# Fitting an antibody to glutamyl-tRNA reductase

How can antibody loops grip a largely helical surface where charged side chains, aromatic rings and small polar groups lie side by side? Nonpolar patches need covering, yet any polar group buried along the way needs a partner to replace water. The target is glutamyl-tRNA reductase from Lentilactobacillus, possibly just one domain of it, and the binder is an antibody Fv. All structures and outcomes here are computed predictions, and real binding may differ.

Target sequence: MFVIYIGLDFKKLPLDIRENFVFSKSELPAANSALNSEKSILENVILSTCNRTEIYAVVDQIHTGQYYLKRFLARWFNVSLKEIEKFGSYSIKTGRDYSFI

Starting binder: VH: DVQLQESGPSLVKPSQTLSLTCSVTGDSVSSRDWSWIRKFPGNRLEYMGYVDMLGITTYNPSLKSRISITRDTSKNQYYLDLNSVTTEDTATYYCANYNGVYWGQGTLVTVSA VL: DIVLTQSPATLSVTPGNSVSLSCRASQSVKEFLHWYQQKSHESPRLLIKYATILLSGIPSRFSGSGSGTDFTLSINSVETEDFGMYFCQQTNNLPLTFGGGTKLEIK

In silico complex, binder last:
Amino acid sequence: MFVIYIGLDFKKLPLDIRENFVFSKSELPAANSALNSEKSILENVILSTCNRTEIYAVVDQIHTGQYYLKRFLARWFNVSLKEIEKFGSYSIKTGRDYSFI
Amino acid sequence: DVQLQESGPSLVKPSQTLSLTCSVTGDSVSSRDWSWIRKFPGNRLEYMGYVDMLGITTYNPSLKSRISITRDTSKNQYYLDLNSVTTEDTATYYCANYNGVYWGQGTLVTVSA
Amino acid sequence: DIVLTQSPATLSVTPGNSVSLSCRASQSVKEFLHWYQQKSHESPRLLIKYATILLSGIPSRFSGSGSGTDFTLSINSVETEDFGMYFCQQTNNLPLTFGGGTKLEIK
């Protein structure tokens, strides 16, 4: 199992687009449930503030997990996959870290 | 600004293949998931299927042997083929993205001898 | 298949009054229930996703509630532009299914 991360860096977004990538407090339960329903996503947490959105996911395959994480964001925010790939910051935490944030 | 438009014949004979095109502007057809949905006389909606960003299709099992959804990235279009139609396939056909934000105008297809 | 039963089939209302439209699923669809409006000669318009989340550009008089099997679309102070068909849709199970619709009409 692997832990993957995506950060939506609001510094890279035009001001008129930034608010489109924020999960409100009331949206988070449904958003976490929808992400957890994606293929390859075993566990997940979404952290969202007015300045940035961060997602941590435990996945069974890195490349598959990254695709379905991006697909979730594209569907949720009604943006293209290209926009998610353009504006996202990605990292992979490999190893045996099974604790979730 | 994403826009969708259906095109194809308005009349198809029973046993033939109904073939429709959805033309996409404002985004790449490979960058989103795309659906076909139909509305029967009497306002009943049926979700027919979709193609995802990897090109993988998911079909309504009631149509699985008859339906095909494909796409052409060079033309920025995706397609519906429905084989062996009957009068019960008479409906307004819609293309839409998977999350239901963008819809075409709909095209009425009548299946009649 | 998950059957979504919408009631009432027709709801007559005087503009300015509030209404509630029901959608009941034959088994739990969790939060994966969405509401569409369709006016005559128009395409469907997504109003609410995941039971409660109002789409950008949709008037705040629309709201959604429920989870599992029982869902409600509420319209506070109905306006003349709100008349038309309303459909629920579930995306928890394949095949994806729609309810039979509720027609909202002027009284």
């Amino acid at each position: 199992m692997f832990v993957i991360y995506i950060g939506l860096d609001f510094k890279k977004l035009p001001l008129d687009i930034r608010e489109n990538f924020v999960f409100s407090k009331s949206e988070l339960p449904a958003a976490n449930s929808a992400l957890n329903s994606e293929k390859s996503i075993l566990e997940n947490v979404i952290l969202s503030t007015c300045n940035r959105t961060e997602i941590y996911a435990v996945v069974d395959q890195i490349h598959t997990g990254q695709y379905y994480l991006k697909r979730f964001l594209a569907r949720w925010f009604n943006v293209s996959l290209k926009e998610i790939e353009k504006f996202g910051s990605y990292s992979i935490k490999t190893g045996r870290d099974y604790s979730f944030i | 600004d994403v826009q969708l438009q259906e095109s194809g014949p308005s009349l198809v004979k029973p046993s033939q293949t109904l073939s429709l095109t959805c033309s996409v502007t404002g985004d790449s057809v490979s960058s989103r998931d795309w659906s076909w949905i139909r509305k029967f006389p009497g306002n009943r909606l049926e979700y027919m299927g979709y193609v995802d960003m990897l090109g993988i299709t998911t079909y309504n099992p009631s149509l699985k042997s008859r339906i095909s959804i494909t796409r052409d990235t060079s033309k920025n279009q995706y397609y519906l083929d429905l084989n062996s139609v009957t009068t019960e396939d008479t409906a307004t056909y819609y293309c839409a993205n998977y999350n239901g934000v963008y819809w075409g105008q709909g095209t009425l297809v009548t299946v009649s001898a | 298949d998950i059957v979504l039963t919408q009631s009432p089939a027709t709801l007559s209302v005087t503009p300015g009054n509030s209404v509630s439209l029901s959608c009941r699923a034959s088994q739990s669809v969790k939060e994966f229930l969405h509401w569409y409006q369709q006016k005559s000669h128009e395409s469907p318009r997504l109003l609410i996703k995941y039971a409660t989340i109002l789409l950008s550009g949709i008037p705040s008089r629309f709201s959604g509630s429920g989870s599992g099997t029982d869902f409600t679309l509420s319209i506070n102070s109905v306006e003349t532009e709100d008349f038309g068909m309303y459909f629920c849709q579930q995306t928890n199970n394949l095949p994806l299914t729609f309810g039979g619709g509720t027609k909202l009409e002027i009284k």

H: and L: mark the binder's heavy and light chains, and residues without a prefix belong to the target. Numbering runs sequentially along each chain. Each candidate is built from, and compared with, the incumbent, the best design so far.

## The light-chain edge and the heavy-chain loops

Q: L:F32 in CDR-L1 rests against S33, A34 and S37 on a target helix. What does L:F32->L do?

A: Predicted stability is about the same, so the incumbent stays. Leucine keeps S33 and A34 but loses S37, while L:E31 gains contact with A30. A smaller nonpolar group apparently covers these short side chains adequately.

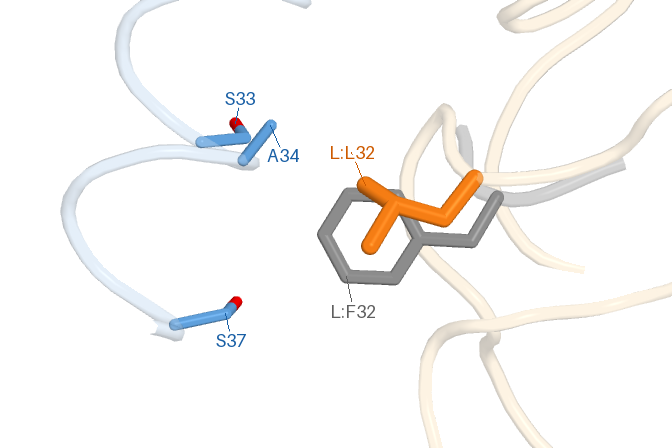
L:F32->L beside S33, A34 and S37, with the old side chain gray, the new one orange and target residues blue. These views use one predicted model apiece and draw its polar contacts as dashes; the discussion ignores those that don't recur across predictions.

Q: H:N99 in CDR-H3 hydrogen-bonds to the backbone of R75. How does H:N99->Y fare?

A: It is expected to be a weaker binder and is set aside. Tyrosine lies against R75 without the hydrogen bond, and H:R32 loses contact with S80. The ring probably cannot make up for the lost polar interaction.

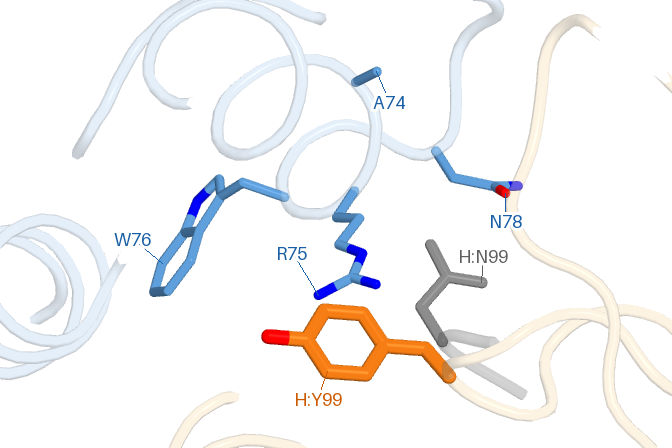
H:N99->Y with A74, R75, W76 and N78.

Q: H:M53 in CDR-H2 nestles among Y67, R71 and L81. What follows from H:M53->Y?

A: The replacement is predicted to destabilize the complex greatly, and methionine stays. No reliable binding arrangement emerges, so contacts cannot explain the result. One possibility is that tyrosine's hydroxyl fits poorly in this partly nonpolar patch.

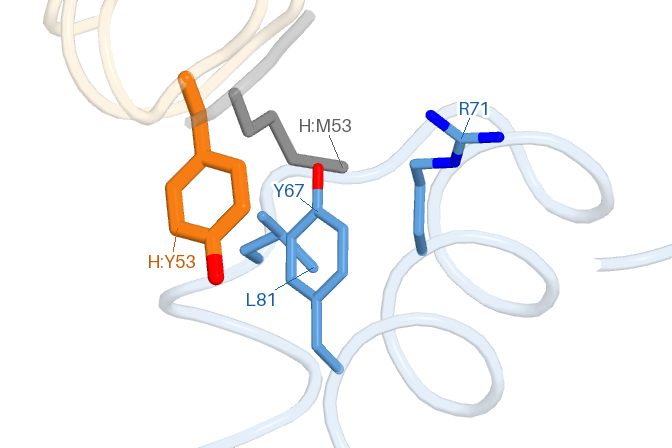
H:M53->Y with Y67, R71 and L81.

Q: H:D33 in CDR-H1 forms a salt bridge with R75, and H:M53 touches Y67, R71 and L81. What if H:D33->K and H:M53->L come together?

A: A far weaker binder is expected, and both are discarded. The model cannot place this candidate with confidence. Lysine would set a positive charge against R75, a plausible cause, but the two replacements cannot be judged separately.

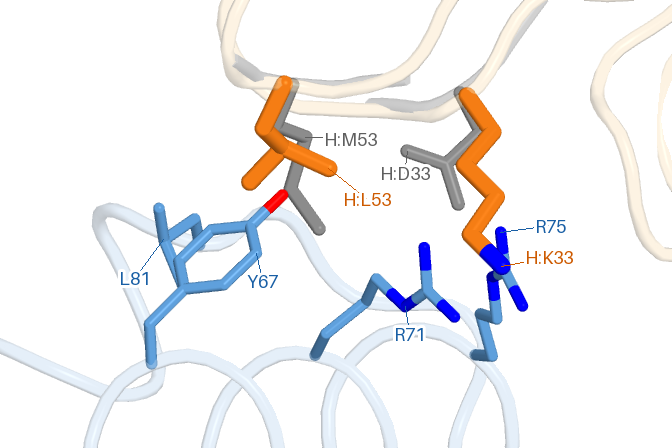
H:D33->K and H:M53->L laid onto the earlier design's pose, with Y67, R71, R75 and L81.

## CDR-L2 and the surroundings of W76 and N78

Q: L:L55 in CDR-L2 has no lasting contact with the target. Does L:L55->M matter?

A: Predicted stability hardly moves, and leucine is retained. Methionine makes no consistent contact either, so the interface probably registers little of the exchange.

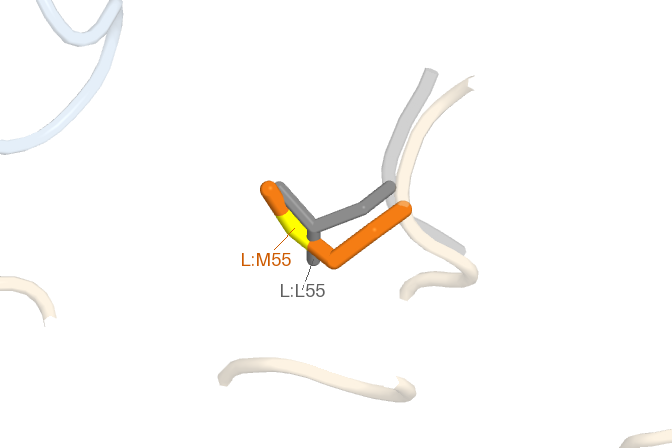
L:L55->M, with no target residue close enough to be drawn.

Q: L:I53, in the same loop, leans on E27 and W76. What is the effect of L:I53->N?

A: This candidate is expected to bind far more weakly and is dropped. Asparagine still meets E27 but leaves W76, while L:E31 picks up A30. Tryptophan's broad ring system is likely better covered by a branched hydrocarbon than by a polar amide.

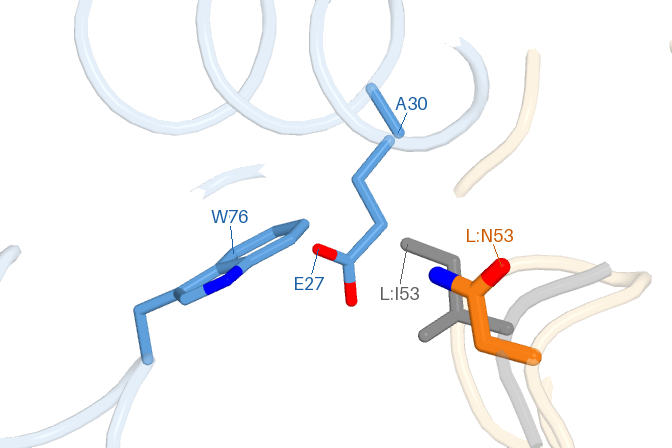
L:I53->N with E27, A30 and W76.

Q: H:N97 in CDR-H3 hydrogen-bonds to the target loop residue N78. How does H:N97->F compare?

A: It is predicted to destabilize the complex, so asparagine remains. Phenylalanine only grazes N78, and H:Y102 loses both its hydrogen bond and its packing there. H:D33 gains a salt bridge with R71, but that seems too little to offset the disrupted network around N78.

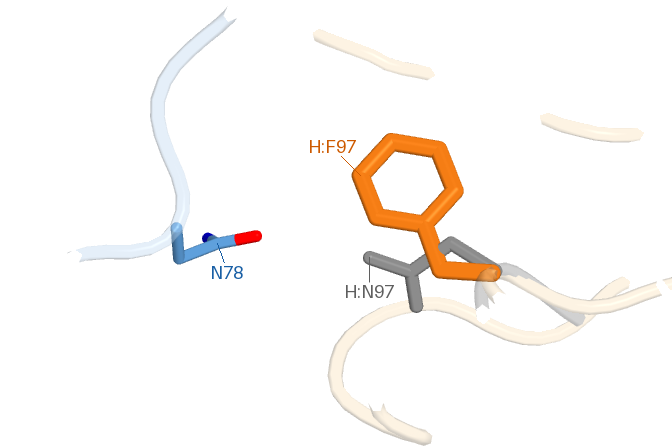
H:N97->F beside N78.

## Across the target's helices

Q: H:L54 in CDR-H2 touches Y67, and H:N99 bonds to the R75 backbone. What do H:L54->R and H:N99->T do jointly?

A: Expected binding is about level with the incumbent's, and neither is adopted here. Arginine stays against Y67 and hydrogen-bonds to Y67 and Y68. Threonine gives up the backbone bond, rests on R75 and bonds to N78, while L:Y50 loses A30. Gains and losses may cancel, though the individual effects are unknown.

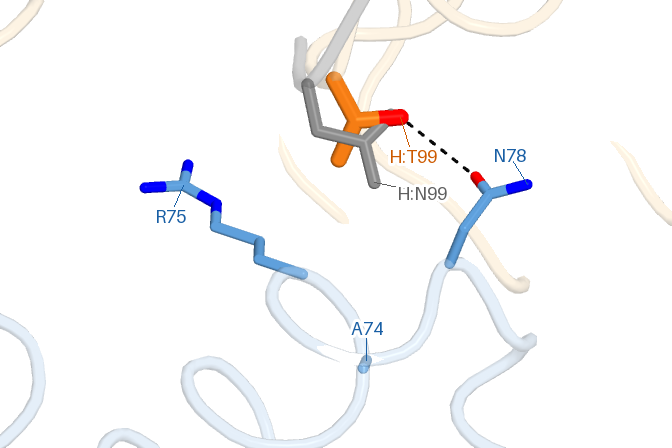
H:N99->T with A74, R75 and N78.

Q: L:Y50 in CDR-L2 spans A30, A34 and W76. What happens with L:Y50->L?

A: A large destabilization is predicted, and tyrosine keeps its place. Leucine reaches A30 and W76 but misses A34, and L:F32 loses S33. A broad aromatic face probably fills the space beside W76 better and may support the neighboring loop.

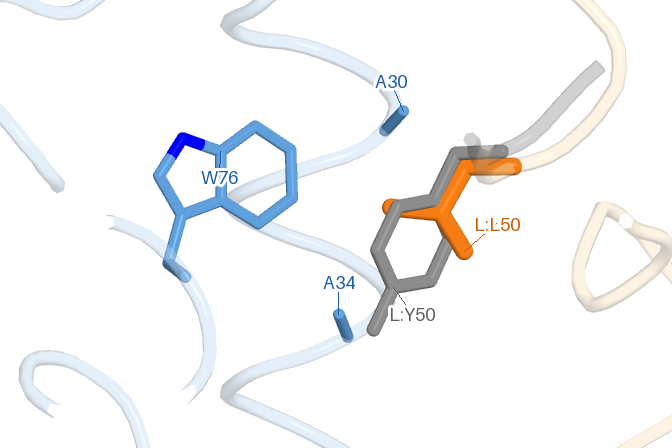
L:Y50->L with A30, A34 and W76.

Q: L:E31 in CDR-L1 hydrogen-bonds to S33, and H:N99 to the R75 backbone. How does L:E31->Y fare alongside H:N99->T?

A: The pair is predicted to stabilize the complex, and this candidate becomes the incumbent. Tyrosine trades the hydrogen bond for packing across P29, A30 and S33, while threonine again touches R75 and bonds to N78. L:K30 gains a hydrogen bond to S37, although packing is lost between H:Y102 and N78, L:F32 and S33, and L:Y50 and A30. A ring plausibly suits the exposed proline and alanine, but neither replacement can claim the gain alone.

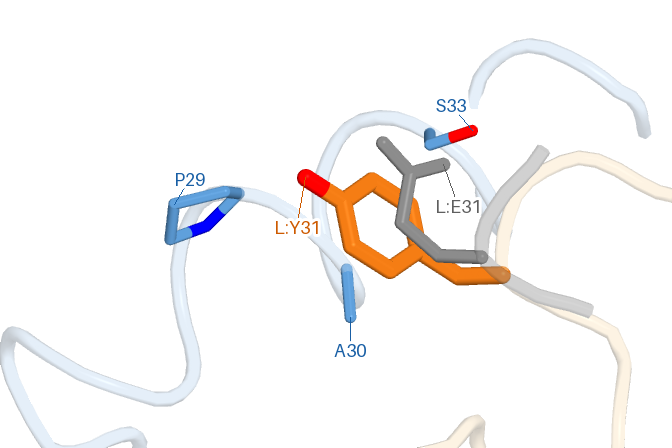
L:E31->Y with P29, A30 and S33.

## The face bearing Y67, R71 and R75

Q: In this incumbent, H:M53 contacts R71 and L81. What does H:M53->F bring?

A: No clear change in binding is expected, so methionine stays. Phenylalanine touches Y67 and L81 but not R71, and L:Y50 makes contact with A34. Since a ring can fit here, tyrosine's earlier result more likely reflects its hydroxyl, although the surrounding design also differs.

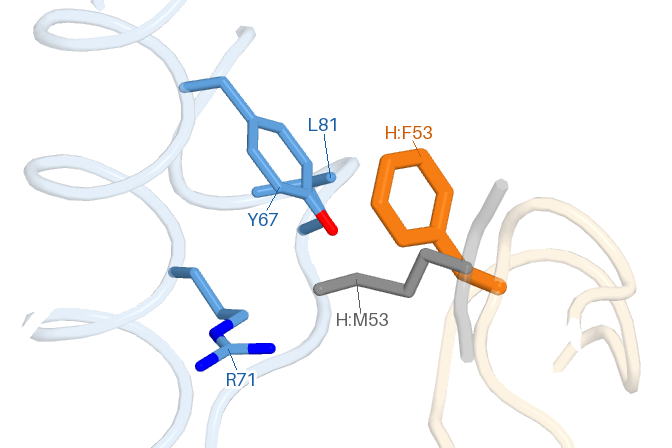
H:M53->F with Y67, R71 and L81.

Q: H:L54 still lies against Y67. What about H:L54->R by itself?

A: This candidate is expected to be a stronger binder and takes over as incumbent. Arginine packs against Y67 as leucine did, without the hydrogen bonds seen earlier, so the contacts leave the gain unexplained. An attraction between its positive charge and the ring is possible. Any benefit may depend on context, because the earlier pairing with H:N99->T, which lacked L:Y31, was neutral.

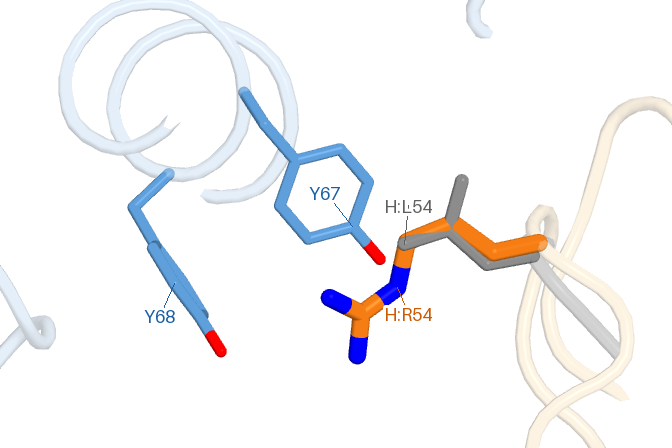
H:L54->R with Y67 and Y68.

Q: H:D33 retains its salt bridge with R75. How does H:D33->W turn out?

A: It is predicted to destabilize the complex severely and is not kept. No dependable pose is found. Tryptophan removes the negative charge and adds considerable bulk, and either could be responsible.

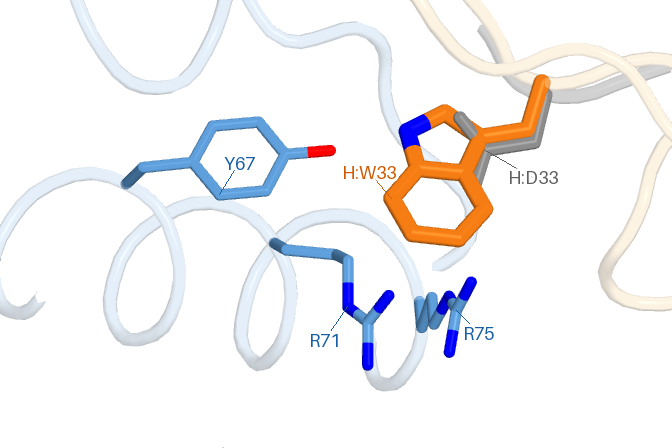
H:D33->W laid onto the earlier design's pose, with Y67, R71 and R75.

Q: Starting from the same H:D33 bridge to R75, what does H:D33->E do?

A: Stronger binding is expected, making this the new incumbent. Glutamate preserves the bridge and also packs against R71. Elsewhere, H:R32 forms a salt bridge with E83, H:D52 hydrogen-bonds to Y67, and H:Y98 hydrogen-bonds to R75. The extra methylene may let the acid reach its partner while neighboring residues settle into better positions.

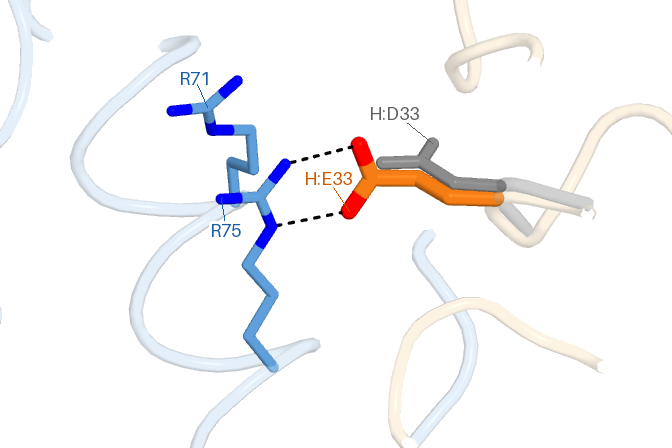
H:D33->E with R71 and R75.

## Around CDR-H2 and the flanking contacts

Q: H:M53 now touches Y67, R71 and L81, while L:K30 in CDR-L1 hydrogen-bonds to S37. What comes of H:M53->F with L:K30->D?

A: Predicted stability is essentially unchanged, and the incumbent stands. Phenylalanine keeps methionine's partners and adds A74, and H:R54 bonds to Y67. Aspartate merely brushes S33 and S37, H:R32 loses its bridge to E83, and H:E33 loses R71. These shifts may offset one another.

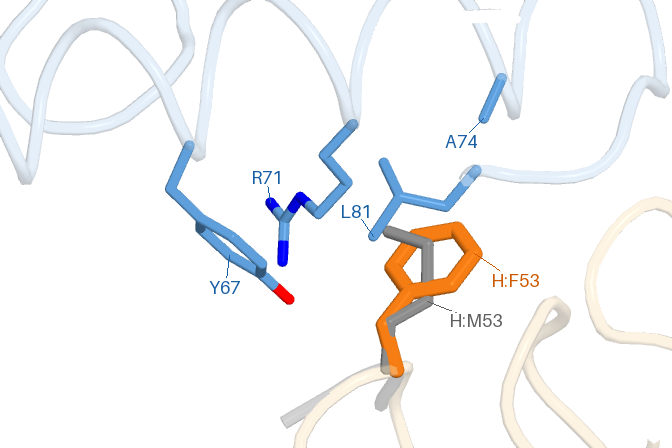
H:M53->F with Y67, R71, A74 and L81.

Q: H:Y102 in CDR-H3 hydrogen-bonds to N78. What does removing its hydroxyl through H:Y102->F do?

A: The candidate is expected to bind about as well, and tyrosine is retained. Phenylalanine scarcely reaches N78. That hydrogen bond seems dispensable, perhaps because H:R32, H:N97 and H:T99 also engage N78.

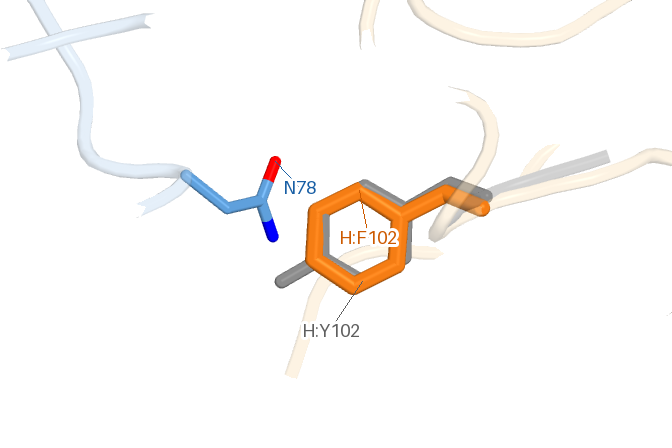
H:Y102->F beside N78.

Q: H:D52 in CDR-H2 hydrogen-bonds to Y67. What is the result of H:D52->Y?

A: Much weaker binding is predicted, so aspartate stays. The model finds no trustworthy arrangement, leaving the cause uncertain. A large ring may crowd this spot, and it removes a negative charge near R71 and R75.

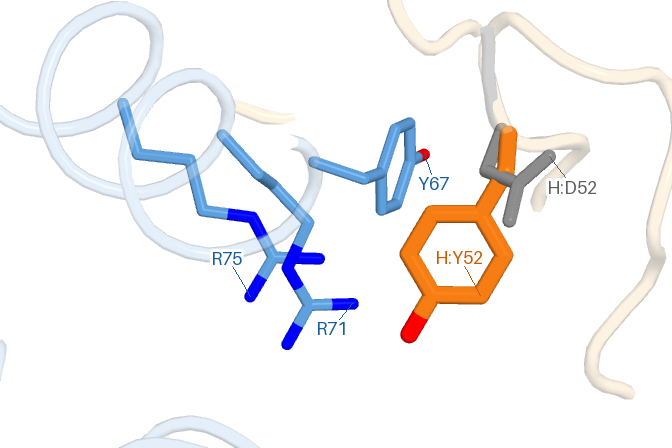
H:D52->Y laid onto the earlier design's pose, with Y67, R71 and R75.

## What this target wants from a binder

The best design carries H:D33->E, H:L54->R, H:N99->T and L:E31->Y. It is expected to be a far stronger binder than the starting antibody, and its interface is modelled with confidence.

Final binder: VH: DVQLQESGPSLVKPSQTLSLTCSVTGDSVSSREWSWIRKFPGNRLEYMGYVDMRGITTYNPSLKSRISITRDTSKNQYYLDLNSVTTEDTATYYCANYTGVYWGQGTLVTVSA VL: DIVLTQSPATLSVTPGNSVSLSCRASQSVKYFLHWYQQKSHESPRLLIKYATILLSGIPSRFSGSGSGTDFTLSINSVETEDFGMYFCQQTNNLPLTFGGGTKLEIK

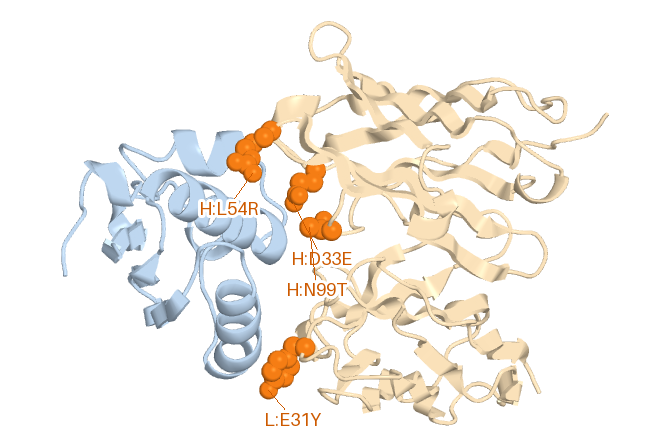
The whole final complex, with the target pale blue, the binder pale orange and side chains that differ from the start as orange spheres.

On the heavy chain, the predictions favor an acid facing R75, with H:E33 preferred to aspartate. Around Y67 they favor the small acid H:D52, nonpolar methionine or phenylalanine at H:53, and, in this setting, H:R54. N78 suits compact polar partners such as H:N97 and H:T99, while the hydroxyl of H:Y102 appears optional. The final model also has salt bridges from H:D27 to K82 and H:R32 to E83, and a backbone hydrogen bond between H:S31 and L81, though none of these binder positions was varied.

On the light chain, the predictions favor covering W76 with aromatic L:Y50 and nonpolar L:I53. L:Y31 lies over P29 and A30, although its benefit was seen only together with H:T99. Leucine is tolerated at L:32 and methionine at L:55.

The predictions argue against giving up the acid at H:33, placing tyrosine at H:52, H:53 or H:99, putting phenylalanine at H:97, or making the cover over W76 smaller or more polar.